User: A phenylalanine sits in a target loop, with acidic residues nearby. How does a nanobody fit against it?

The target, a DUF6150 family protein from an unclassified Reichenbachiella, possibly one domain of it: MISLILFLIFLPWTGFSPSGSQFDPCEIYGKVYVESNPRYAHFRVYEDDSEAFADIIIFDEENTLYADEPGHWSFVDDRDFADVYIYFEKDRNLADFAVYYTDYASFAGCNR

The starting nanobody: EVQLVESGGGLVQAGGSLRLSCVASGITISKRYMAWYRQPPGNERDWVATIVFRATHYADSVKGRFTVSRDNAKNTLYLQMNSLEPEDTATYYCWDFKLDIWGQGTLVTVSS

Here is the predicted structure of the unmutated complex.
């Protein structure tokens, strides 16, 4: 039955690869919704206590308009407004990539 | 040693309000993925509300009546409960996702 959601040429402008099979965590930004079920998430994400092991450094943008470059994420309440759906993993081996939070916007971005 | 300690529970009449507190020690909660759960007498623990940074999510049964928030200066997570109903009677628990730790709980009893 599922057939053709593919009609929606969704979203390259959303700042991430929609399928998740080929993605670069260093390209992810925007409005982020935290899913409670990994089946509904674009990415499974591990929050690392060590900056050295993170793939991308994240700054939480209070104003969604400023979440406009890699690592600048604005966590939102409403799935319908989000660009990216993530699920937090407790086990790094199950995650697609790791993040580290920064208090400084200038430090956010790719950590490779 | 990381600890979460809930307080603010008590006996309240239907239609009343209570604010629960969860004081954290050993960690800084300002950015953490945390939640409130509740366990009604004789039943399993049910999810109530979740917070990550400023983003909040609620179970349908409490949406519009309960508000989760945190005070970073006091390292405290709050659950404001308004328009309480007898069905809200439960022990309420604070939970931290990353450490998978729970507080001891605080009992809320709502009389009709």
């Amino acid at each position: 039955m599922i057939s053709l959601i593919l009609f929606l040429i969704f979203l390259p402008w959303t700042g991430f690869s929609p399928s998740g099979s080929q993605f670069d965590p260093c390209e992810i930004y925007g409005k982020v919704y935290v899913e409670s079920n990994p089946r509904y998430a674009h990415f499974r994400v591990y929050e690392d206590d060590s900056e050295a092991f993170a793939d991308i450094i994240i700054f939480d943008e209070e104003n969604t308009l400023y979440a406009d470059e890699p690592g600048h994420w604005s966590f939102v309440d409403d799935r319908d407004f989000a660009d990216v759906y993530i699920y937090f993993e407790k086990d790094r081996n199950l995650a697609d990539f790791a993040v580290y939070y920064t208090d400084y916007a200038s430090f956010a971005g790719c950590n490779r | 040693e990381v600890q979460l300690v809930e307080s603010g529970g008590g006996l309240v009449q239907a239609g009343g309000s209570l604010r629960l507190s969860c004081v954290a020690s050993g960690i800084t909660i300002s950015k953490r993925y945390m939640a409130w759960y509740r366990q009604p007498p004789g039943n399993e623990r049910d999810w109530v509300a979740t917070i990550v940074f400023r983003a909040t999510h609620y179970a349908d049964s409490v949406k519009g009546r309960f508000t989760v928030s945190r005070d970073n200066a006091k390292n405290t997570l709050y659950l404001q409960m308004n328009s309480l109903e007898p069905e809200d009677t439960a022990t309420y628990y604070c939970w931290d996702f990353k450490l998978d730790i729970w507080g001891q709980g605080t009992l809320v009893t709502v009389s009709s």

Reply: That residue is the target's F75, and the nanobody's CDR2 lies against it, while CDR1 and CDR3 reach neighboring strands and loops. All structures and outcomes here come from computation, not measurement. Numbering runs sequentially along each chain, not by an antibody scheme.

User: Each step swaps a nanobody residue in the incumbent, the best design so far. What about K98H? This CDR3 lysine forms a salt bridge with target E47 and hydrogen-bonds to its backbone.

Reply: Computed binding goes far down, and no reliable pose emerges. Histidine is shorter and mostly neutral, so it probably serves this acidic stretch poorly.

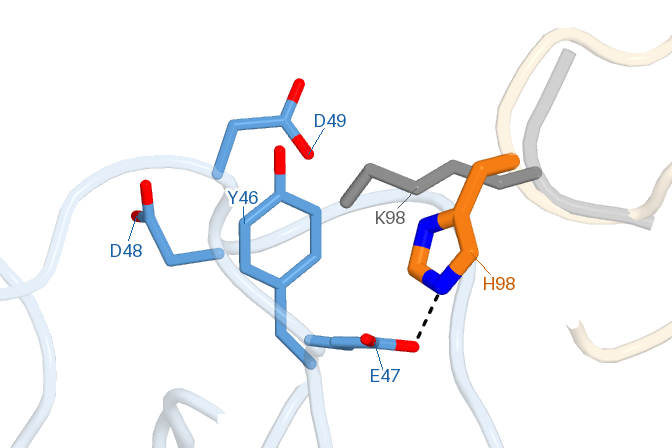
K98H near target E47 and D49, with the old side chain gray, the new one orange and target residues blue. The close-ups each come from a single predicted structure, whose polar contacts are dashed; the text counts only contacts that most of the models share.

User: And K31L, replacing the CDR1 lysine that pairs with target D103?

Reply: It ranks far worse, with its placement uncertain. Leucine cannot form that salt bridge, which likely matters here.

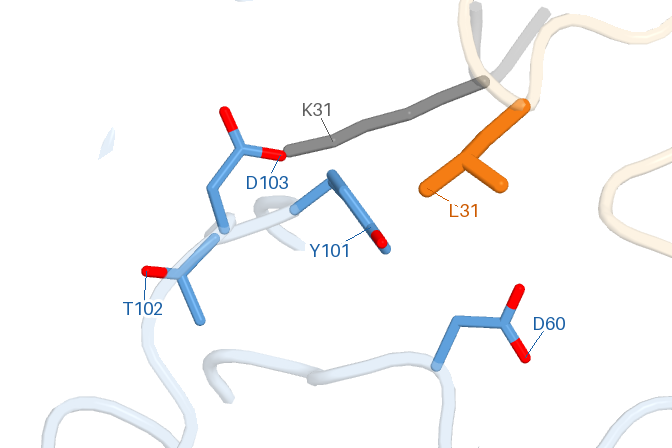
K31L beside target Y101 and D103.

User: What does K98L do, in place of the lysine holding target E47?

Reply: The variant is predicted to bind far more weakly and has no dependable pose. Leucine, like histidine, lacks lysine's long, positively charged arm, the likely requirement.

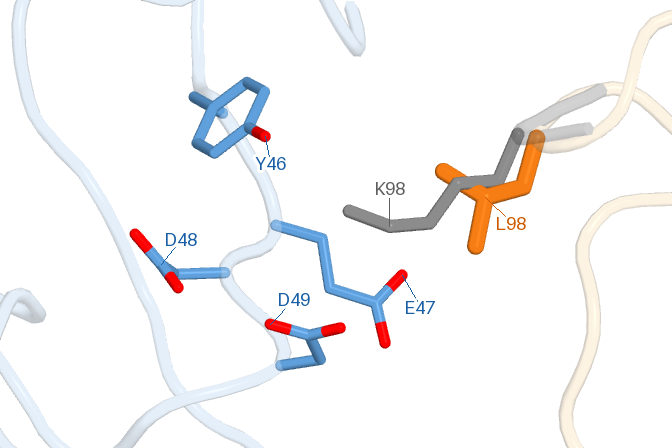
K98L with target Y46, E47, D48 and D49.

User: In CDR2, V52 rests against target V34 and F75. How does V52L fare?

Reply: It ranks better and becomes the incumbent. L52 keeps F75 and trades V34 for target F88. The longer hydrophobic side chain probably spans the two aromatic rings better.

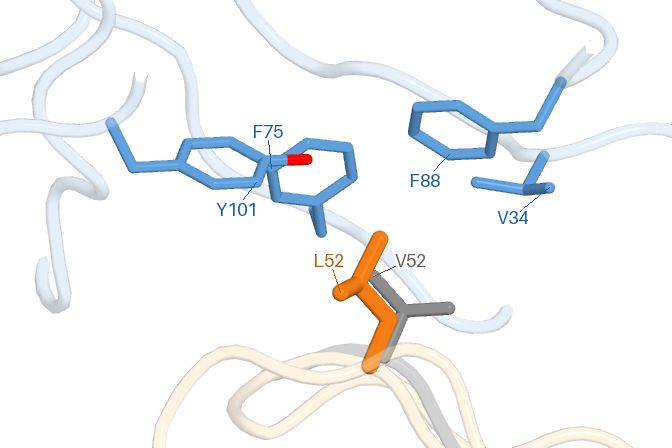
V52L among target V34, F75, F88 and Y101.

User: What about A55S, where alanine touches target F75 and V76?

Reply: Computed binding drops steeply, leaving the arrangement unclear. A hydroxyl may be costly to bury against these nonpolar side chains.

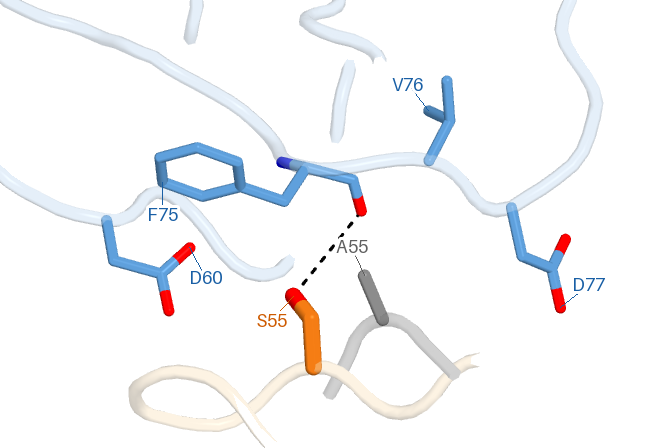
A55S near target F75, V76 and D77.

User: R54 makes a salt bridge with target D60, hydrogen-bonds to the E61 backbone and leans on E62. What happens with R54N?

Reply: This design is predicted to bind more tightly and takes over as incumbent. N54 hydrogen-bonds to E62, while the nanobody's A55 loses touch with target V76. The contacts alone don't explain the gain, though a short polar side chain may be easier to hold in place than arginine.

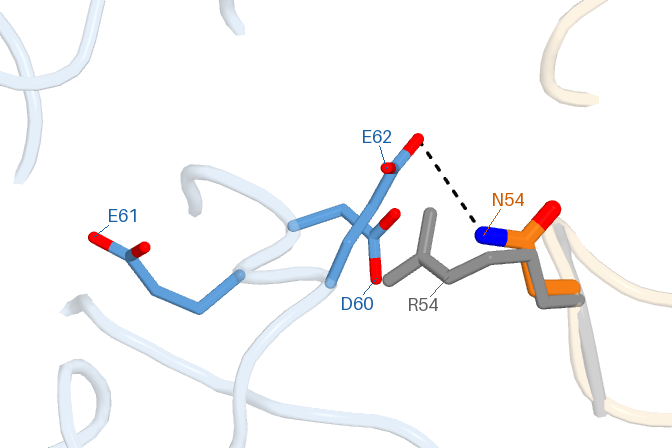
R54N beside target D60, E61 and E62.

User: F53 nestles against target D60, F75 and Y101. How about F53Y?

Reply: It ranks far worse, with no trustworthy pose. The added hydroxyl may find neither room nor a suitable partner.

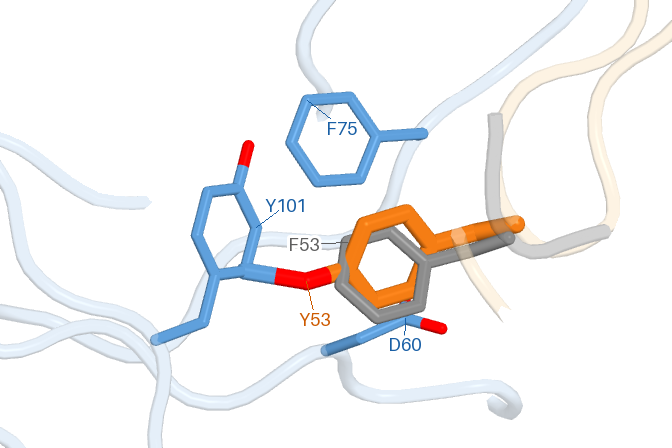
F53Y with target D60, F75 and Y101.

User: And T56S, where threonine's backbone hydrogen-bonds to target D77?

Reply: Computed binding falls sharply. Yet S56 keeps that bond and the nanobody's A55 regains target V76, so the contacts leave the drop unexplained. Threonine's branching may help shape the loop.

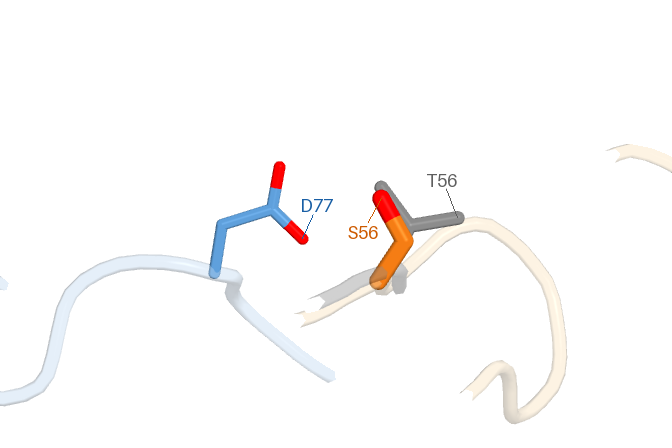
T56S next to target D77.

User: What does F53A do, removing the ring that meets target D60, F75 and Y101?

Reply: The design is predicted to bind much more weakly, and its position is unresolved. A methyl group presumably leaves most of the ring's space empty.

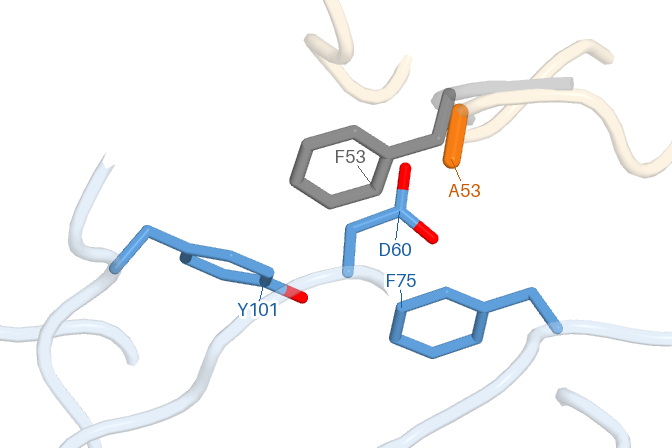
F53A facing target D60, F75 and Y101.

User: And F53L, against those same target residues?

Reply: That ranks far worse too, without a settled pose. Hydrophobicity alone seems insufficient, perhaps because leucine lacks a flat aromatic face.

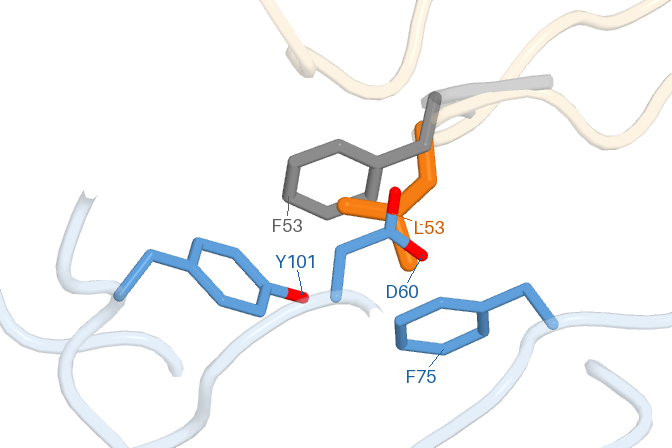
F53L laid onto the earlier design's pose, with target D60, F75 and Y101.

User: In CDR3, D100 forms a salt bridge with target K90. What comes of D100N?

Reply: Computed binding goes down a long way. N100 only grazes K90, although the nanobody's A55 now touches target V76 and its H57 hydrogen-bonds to that valine's backbone. Asparagine has nearly aspartate's shape, so the missing charge is the likely cause.

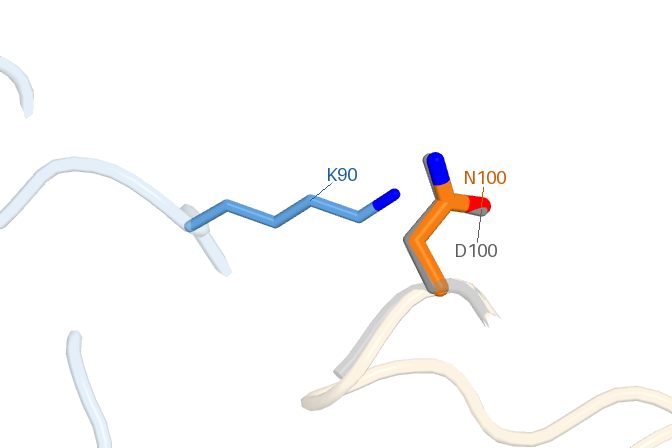
D100N near target K90.

User: How does L52D fare, where leucine lies against target F75 and F88?

Reply: It ranks far worse and yields no convincing pose. Valine and leucine both suit this greasy patch, whereas aspartate would probably bury an unpaired charge.

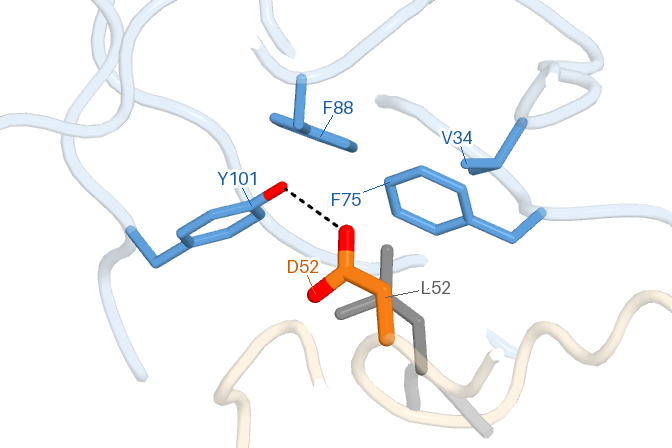
L52D among target V34, F75, F88 and Y101.

User: What about F53W, changing the ring that meets target D60, F75 and Y101?

Reply: It is predicted to bind far more weakly, with its placement in doubt. Tryptophan is probably too bulky. Together, the swaps here suggest a space closely matched to phenylalanine.

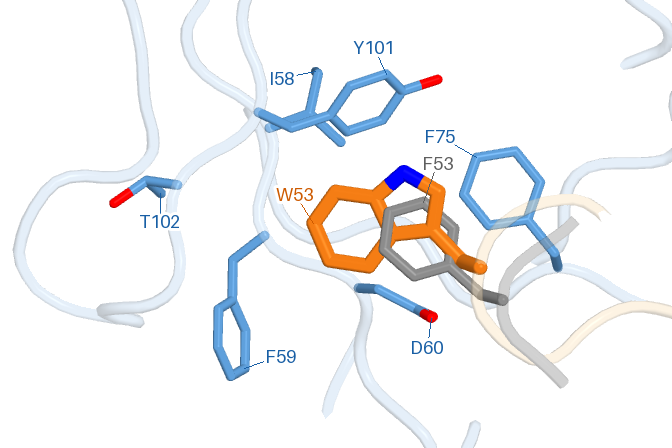
F53W surrounded by target I58, F59, D60, F75, Y101 and T102.

User: And T56E, at the backbone hydrogen bond to target D77?

Reply: Computed binding is far lower, and no firm pose appears. Glutamate may repel D77, and like serine it lacks threonine's branch next to the backbone.

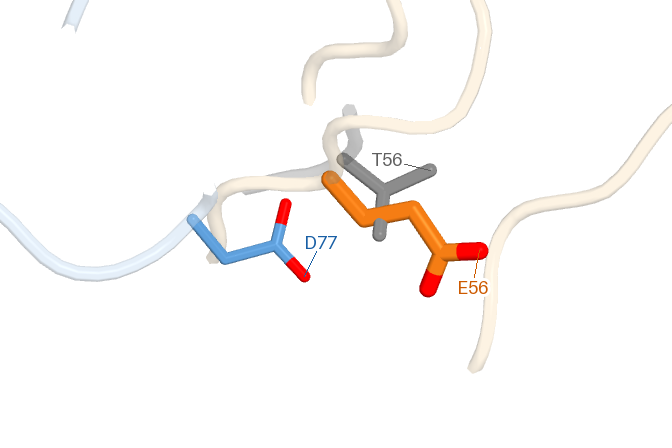
T56E beside target D77.

User: In the incumbent, H57 rests on the target's Y33 and hydrogen-bonds to the backbone of target D77. What does H57Q do?

Reply: It ranks far better and becomes the incumbent. Q57 stays on the target's Y33 but hydrogen-bonds to the backbone of target V34 instead. The nanobody's A55 recovers target V76, and its F97 loses target E89. The flexible amide probably reaches the strand's backbone better than a rigid ring can.

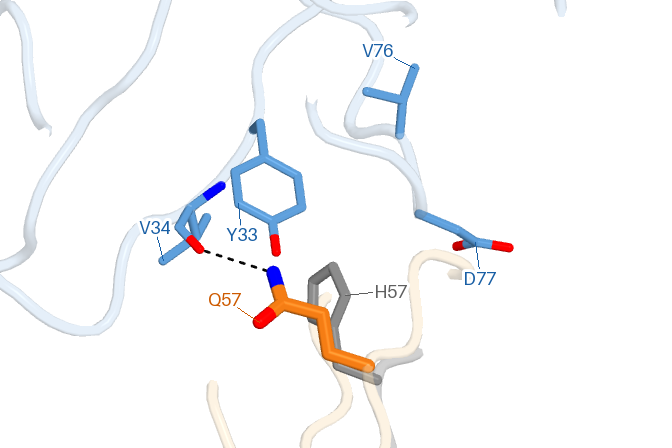
H57Q with target Y33, V34, V76 and D77.

User: What about N54I, replacing the asparagine that hydrogen-bonds to target E62?

Reply: The variant is predicted to bind much more weakly. I54 merely brushes target E62 and D77, and the nanobody's K31 loses a contact with target Y101. Arginine and asparagine can both donate hydrogen bonds to this acidic loop, which isoleucine's side chain cannot, and that probably explains the loss.

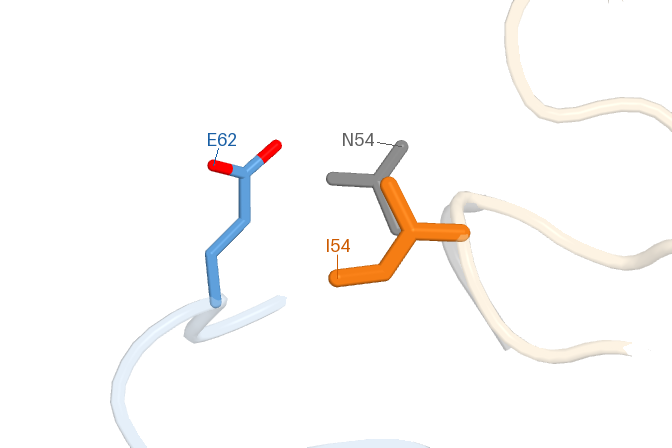
N54I near target E62.

User: Which design comes out best overall?

Reply: The one carrying V52L, R54N and H57Q, all in CDR2. It ranks far better than the start, and its interface is predicted with confidence.

Its sequence: EVQLVESGGGLVQAGGSLRLSCVASGITISKRYMAWYRQPPGNERDWVATILFNATQYADSVKGRFTVSRDNAKNTLYLQMNSLEPEDTATYYCWDFKLDIWGQGTLVTVSS

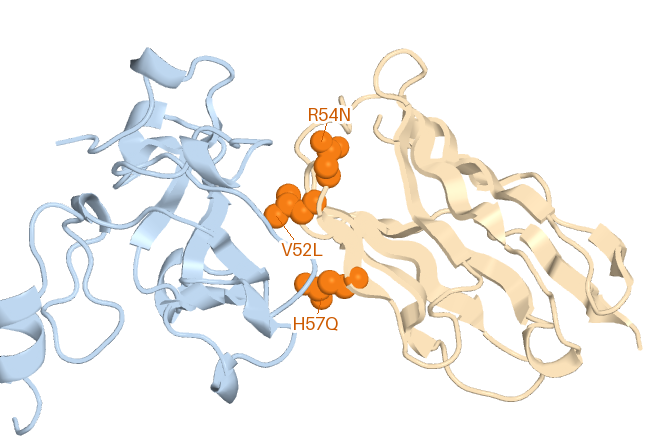
The final complex, with the target pale blue, the nanobody pale orange and side chains that differ from the start as orange spheres.

User: So what does this target want from a binder?

Reply: The predictions favor a snug nonpolar center around target F75: leucine at nanobody position 52, phenylalanine at 53 and alanine at 55. The nanobody's Y33 and F97 also lie against target F88, though neither is varied here.

Beside that center, they favor asparagine at 54 for target E62, threonine at 56 by target D77, and glutamine at 57 for the target V34 backbone.

Farther out, they favor complementary charges: nanobody K31 with target D103, D100 with target K90, and K98, which in the final model holds the target E47 backbone and pairs with D49.

They disfavor neutralizing those charges, putting polar groups at 52 or 55, placing isoleucine at 54 or glutamate at 56, and altering the ring at 53. Even swaps as modest as F53Y and T56S make computed binding fall steeply.